# Mutating a nanobody against a Pseudomonas Rid family hydrolase

Target, a Rid family hydrolase from Pseudomonas: MSIGKCLSHIVVNKGTAYLTGQAPVDRDQGICGRARQVLALIGELLRSADTCEANINFAQLWLKHVVRDFLAMNSVWEEWISHESLPARATVEANLAADSILVDIALQAAID

Starting nanobody, numbered sequentially along the chain: QVQLQESGGGLVQAGGSLRLSCAASGSLSSDTVVGWYRQAPGKQRELVAVILSTRIYYADSVKGRFTISRDNAKNTVYLQMDSLRPEDTAVYYCNAARPTYSTIGYWGQGTQVTVSS

All structures and outcomes below were predicted computationally, and none was tested experimentally.

## The target's helical face and the binder's CDRs

The first variant, p.Tyr57Glu + p.Asn95Tyr, reduced predicted binding. Binder Tyr57 in CDR2 had rested against target Arg68, and binder Asn95 in CDR3 against target Leu71. The variant could not be placed reliably, so its contacts offered no explanation, and the starting nanobody remained the parent sequence.

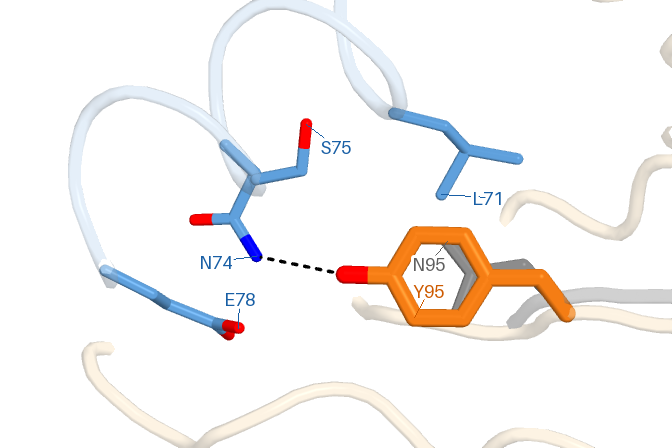
The p.Asn95Tyr site, with the old side chain in gray, the new one in orange, and target Leu71, Asn74, Ser75 and Glu78 in blue. Here and below, any dashes link polar atoms that lie close in one sampled model; some don't hold up in repeat predictions, and the text doesn't count them.

With p.Ser102Arg in CDR3, predicted binding was essentially unchanged. Serine had no consistent partner, whereas the longer arginine reached target Leu86. The added contact brought no evident benefit, and the mutation was not kept.

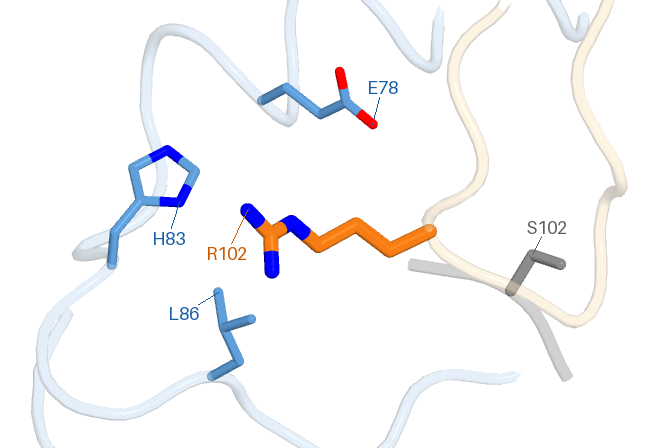
Mutation p.Ser102Arg beside target Glu78, His83 and Leu86.

The CDR3 pair p.Pro99Leu + p.Gly105Ser improved the modelled interface and entered the parent sequence. Leucine preserved proline's hydrophobic contact with target Phe70. Binder Gly105 had only grazed target Asn74, while serine hydrogen-bonded to target Glu78, whose carboxylate suits a hydroxyl donor. Either mutation could have supplied the gain.

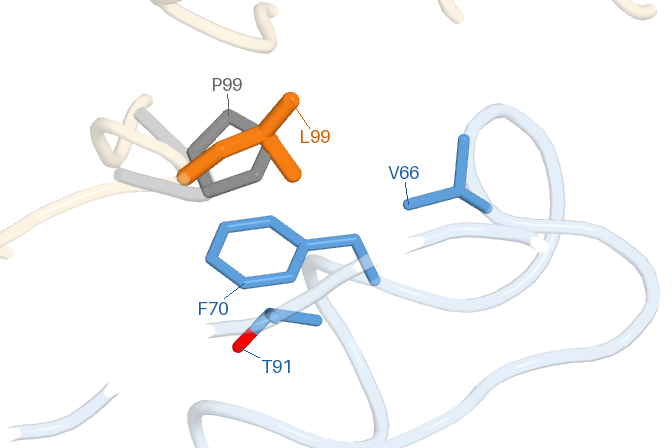
Mutation p.Pro99Leu with target Val66, Phe70 and Thr91.

For p.Val34Pro + p.Leu99Ser, the predicted effect was strongly negative, and the pair was discarded. Binder Val34 in CDR1 had brushed target Leu71, and binder Leu99 had lain against target Phe70, but no dependable placement emerged for the variant. Proline may have distorted the backbone, and serine offers little nonpolar surface to an aromatic ring.

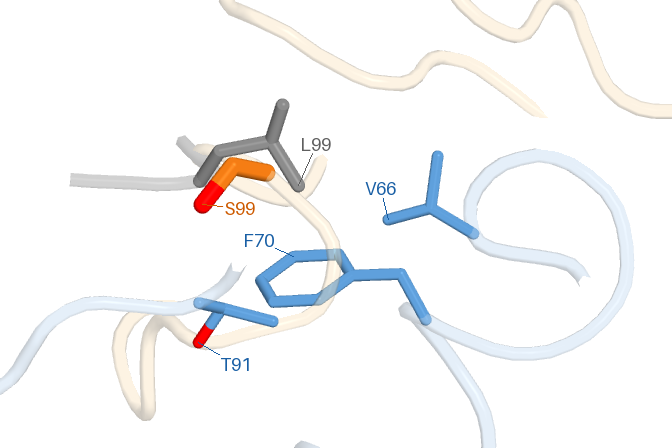
Mutation p.Leu99Ser near target Val66, Phe70 and Thr91, with the variant laid onto the earlier pose.

## CDR3 and the target strand at Arg89 and Thr91

Predicted affinity increased with p.Ile56Thr + p.Thr103Gly, which became the parent sequence. CDR2 position 56 stayed at the fringe of target Val67. Binder Thr103 had skimmed target Asn74 and Glu78, whereas glycine hydrogen-bonded to that asparagine through its backbone. The backbone of binder Arg98 also bonded to target Arg89, and that of binder Leu99 to the backbone and side chain of target Thr91. Glycine's flexibility plausibly let CDR3 settle along the strand, although the mutation was not tested alone.

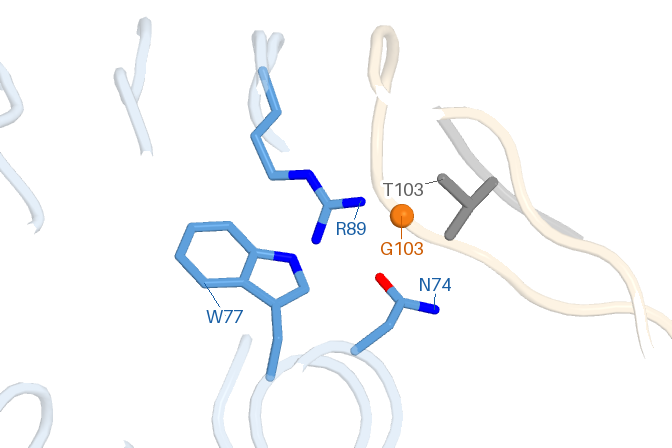
Mutation p.Thr103Gly with target Asn74, Trp77 and Arg89, the old binder laid onto the new pose.

The modelled interface deteriorated with p.Ser102Glu + p.Gly103Ser, so neither was retained. Binder Ser102 had by now acquired a backbone hydrogen bond to target Trp77 and contact with target Leu86, and glutamate held neither. Binder Ser103 kept the bond to target Asn74 and added one to target Arg89, but binder Arg98 and Leu99 lost their strand bonds. A local gain apparently could not offset losses along the loop.

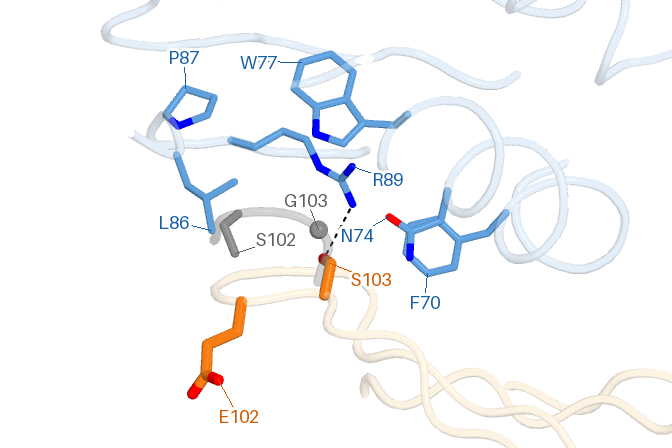
Mutations p.Ser102Glu + p.Gly103Ser among target Asn74, Trp77, Leu86 and Arg89.

Variant p.Thr100Ile + p.Ser102His reduced predicted binding and was set aside. Isoleucine lost threonine's faint contact with target Arg89 and Ala90, and histidine traded serine's hold on target Trp77 and Leu86 for glancing contacts. Binder Leu99 reached target Val66, but it and binder Arg98 again lost their strand bonds, perhaps because the bulkier residues displaced the loop.

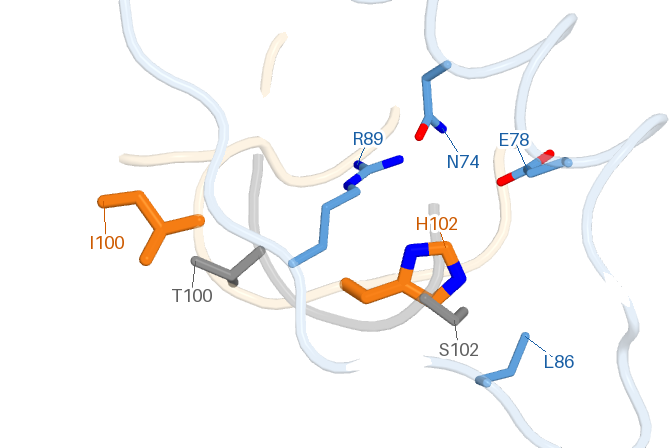
Mutations p.Thr100Ile + p.Ser102His with target Asn74, Glu78, Leu86 and Arg89, the old binder laid onto the new pose.

## CDR1 opposite target Leu71

On its own, p.Gly35Thr had a negative predicted effect, and glycine stayed. Threonine pressed against target Leu71, which glycine had scarcely reached. Binder Asn95 also gained contact with that leucine, while binder Val33 lost it, suggesting that the added bulk disturbed an existing fit.

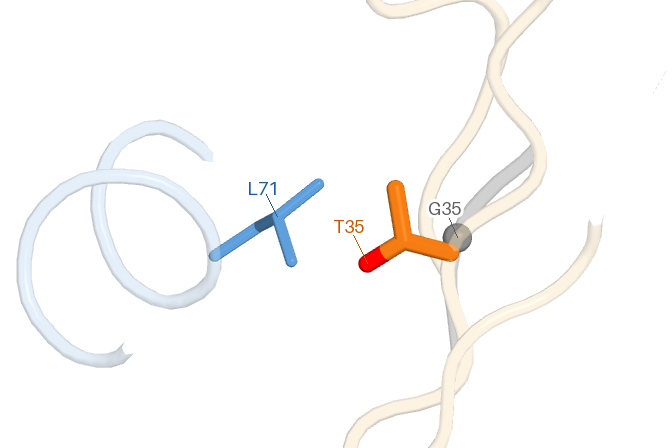
Mutation p.Gly35Thr next to target Leu71.

## CDR3 around target Leu86

Predicted affinity decreased with p.Gly103Thr + p.Ile104Leu, which was not carried forward. Binder Gly103 had bonded to target Asn74 and binder Ile104 had leaned on target Leu86, but neither replacement found a stable partner. Backbone bonds from binder Arg98, Leu99 and Tyr101 to the target strand also disappeared, consistent with the loop needing glycine's freedom at 103.

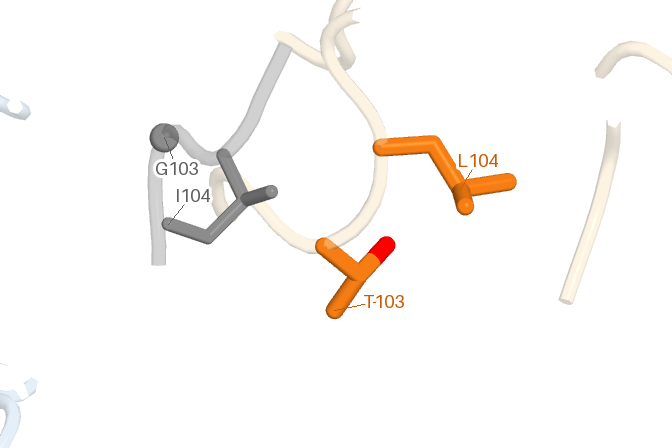
Mutations p.Gly103Thr + p.Ile104Leu, the old binder laid onto the new pose, with no target residue close enough to draw.

The single mutation p.Ile104Arg improved predicted binding and joined the parent sequence. Where isoleucine had met target Leu86, arginine lay against target His83. Binder Tyr101 took up contact with target Leu86, and binder Ser102 moved its packing from there to target Trp77. The backbone bond from binder Tyr101 switched from the backbone to the side chain of target Arg89, while binder Gly103 lost its bond to target Asn74. A long, polar side chain may suit this spot, though no single contact clearly explained the gain.

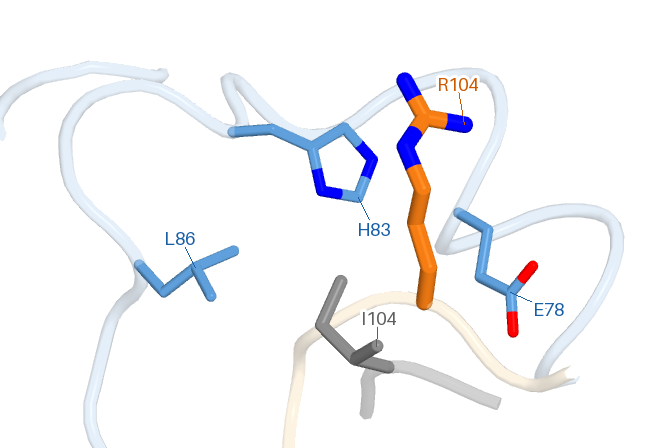
Mutation p.Ile104Arg with target Glu78, His83 and Leu86.

## The hydrophobic patch at target Phe70 and Leu71

With p.Ala97Val in CDR3, the modelled interface deteriorated, so alanine was retained. Valine kept alanine's contact with target Phe70 and added target Leu71. However, binder Arg98 lost its bond to target Arg89, and binder Tyr101 and Ser102 lost their packing against target Leu86 and Trp77, respectively. The branched side chain may have nudged the loop out of position.

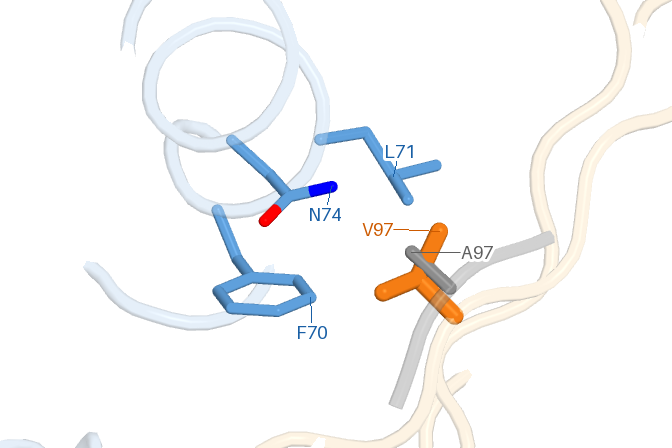
Mutation p.Ala97Val facing target Phe70, Leu71 and Asn74.

Predicted affinity decreased sharply for p.Leu99Gly + p.Arg104Lys, and both were dropped. Leucine had covered target Phe70 and Thr91, whereas glycine hardly reached the ring. Lysine gave up target His83 and only brushed target Glu78. Binder Arg98 and Tyr101 also lost their bonds to target Arg89. Removing leucine's hydrophobic bulk was a likely cause, though lysine may have contributed.

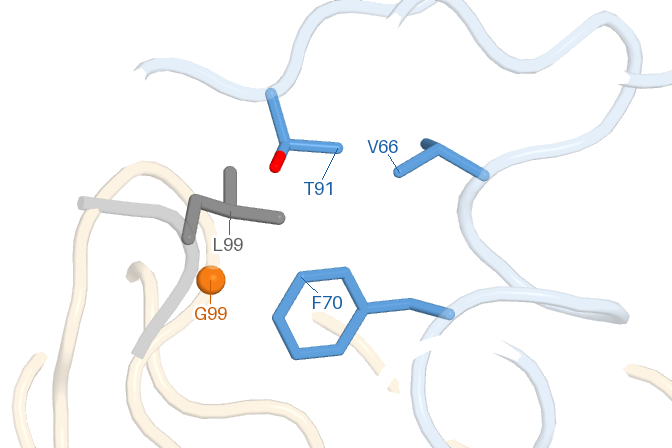
Mutation p.Leu99Gly beside target Val66, Phe70 and Thr91.

Variant p.Val33Ile + p.Thr56Pro greatly reduced predicted binding and was rejected. Locally, little changed: CDR1 residue 33 still met target Phe70 and Leu71, and CDR2 residue 56 still grazed target Val67. Despite some new packing elsewhere, binder Ala97 lost target Phe70, and binder Arg98 and Leu99 lost hydrogen bonding to the strand. Isoleucine may have crowded CDR3, or proline may have strained CDR2.

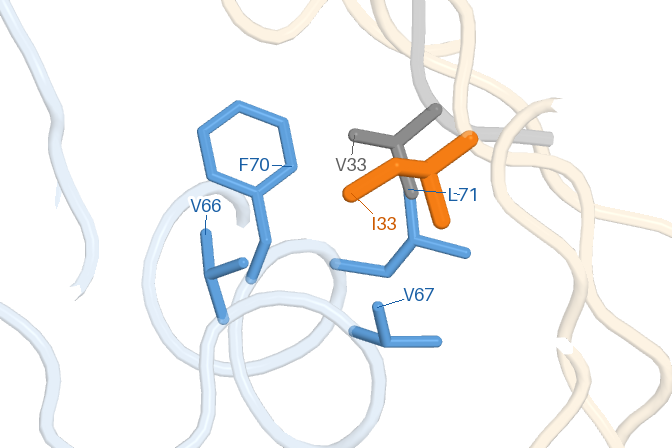
Mutation p.Val33Ile with target Val66, Val67, Phe70 and Leu71.

## The middle of CDR3 beside target Arg89

The predicted effect of p.Thr100Arg + p.Tyr101Gly was positive, making this the parent sequence. Binder position 100 remained marginal to target Arg89. Glycine gave up tyrosine's contact with target Leu86 and bonded backbone to backbone with target Arg89. Binder Ser102 regained target Leu86, and binder Gly103 its bond to target Asn74. In exchange, the backbones of binder Arg98, Leu99 and Ser102 lost bonds to the side chains of target Arg89, Thr91 and Trp77. Another glycine may have eased backbone pairing, but its effect was not separated from arginine's.

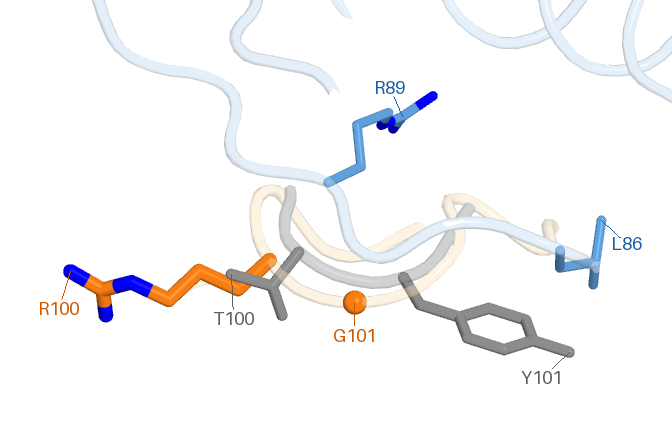
Mutations p.Thr100Arg + p.Tyr101Gly near target Leu86 and Arg89.

## The target helix from Val67 to Leu71

Predicted binding was reduced by p.Tyr57Glu + p.Arg98Val, and the parent sequence stood. Glutamate kept tyrosine's contact with target Arg68 and added target Val67, but formed no salt bridge despite the opposite charge nearby. Binder position 98 remained in light contact with target Phe70 and Arg89. Neighbouring binder Leu99 lost its backbone pairing with target Thr91, which may account for the decline.

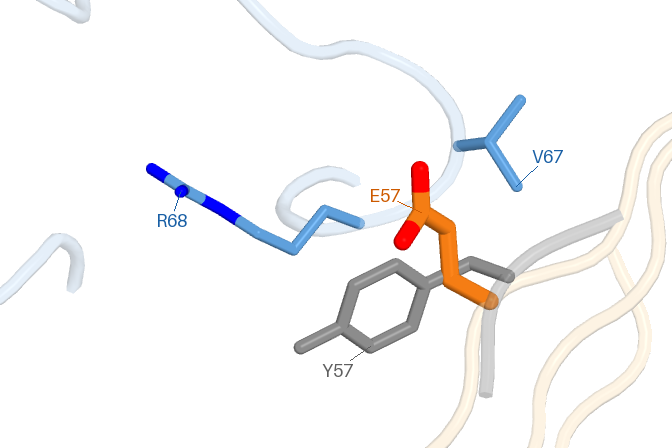
Mutation p.Tyr57Glu beside target Val67 and Arg68.

For p.Val50Met + p.Arg104His, predicted affinity decreased, and neither mutation was adopted. Methionine in CDR2 retained valine's contact with target Val67 and extended to target Leu71, which binder Asn95 now also met. Binder Arg104 had by this stage only skimmed target Glu78 and Leu86, and histidine kept just the former. These contacts did not readily explain the result.

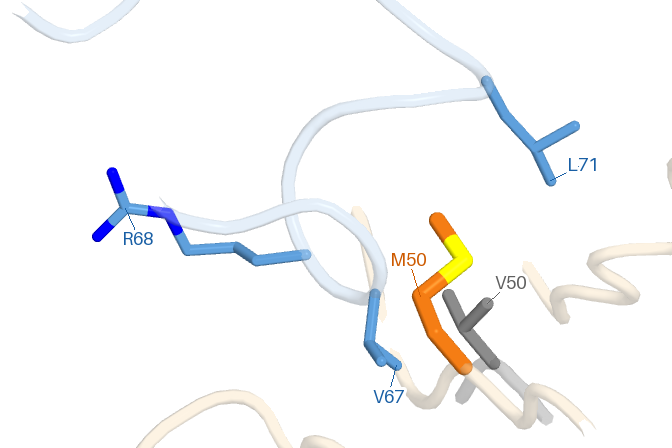
Mutation p.Val50Met with target Val67, Arg68 and Leu71.

With p.Gly35Tyr in CDR1, the modelled interface deteriorated severely, and glycine was kept. Unlike glycine, tyrosine sat firmly against target Leu71 and hydrogen-bonded to the backbones of target Val67 and Leu71. Yet the nanobody shifted, separating binder Val33 from target Phe70 and Leu71 and breaking binder Leu99's pairing with target Thr91. As with threonine, there seemed to be too little room for a side chain.

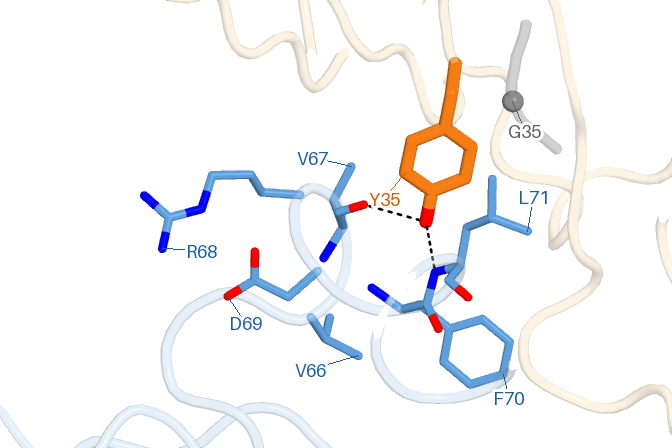
Mutation p.Gly35Tyr against target residues Val66 through Leu71.

## The whole interface

The best design carried p.Ile56Thr + p.Pro99Leu + p.Thr100Arg + p.Tyr101Gly + p.Thr103Gly + p.Ile104Arg + p.Gly105Ser. Its predicted binding was greatly improved over the starting nanobody, and its interface was modelled with confidence.

Final sequence: QVQLQESGGGLVQAGGSLRLSCAASGSLSSDTVVGWYRQAPGKQRELVAVILSTRTYYADSVKGRFTISRDNAKNTVYLQMDSLRPEDTAVYYCNAARLRGSGRSYWGQGTQVTVSS

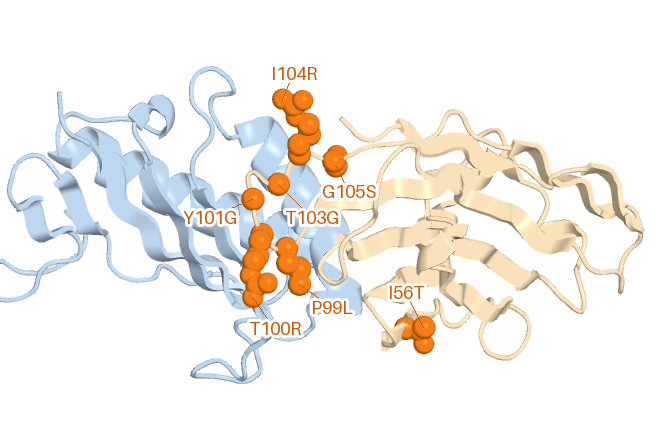
The final complex, with the target in pale blue, the binder in pale orange and side chains that differ from the start as orange spheres.

On the target's helical face, the predictions favored closely fitted hydrophobic contacts: binder Val33, Ala97 and Leu99 around target Phe70, binder Val33 and framework Tyr37 at target Leu71, and binder Val50 and Leu52 at target Val67. Alongside these, binder Tyr57 rested on target Arg68, and binder Arg55 formed a salt bridge with target Glu93.

In CDR3, they favored a backbone able to follow the target strand, with binder Leu99 and Gly101 pairing with target Thr91 and Arg89, and binder Gly103 bonding to target Asn74. Small serines at binder positions 102 and 105 met target Leu86 and Glu78, respectively, and arginine was preferred to isoleucine at 104.

The predictions disfavored added bulk at binder positions 35 and 97. Paired mutations also argued, less directly, against shrinking Leu99, replacing Gly103, placing glutamate at 57, or introducing proline at 34 or 56. Extra packing against target Leu71 repeatedly accompanied reduced predicted binding, often with contacts lost elsewhere in the interface.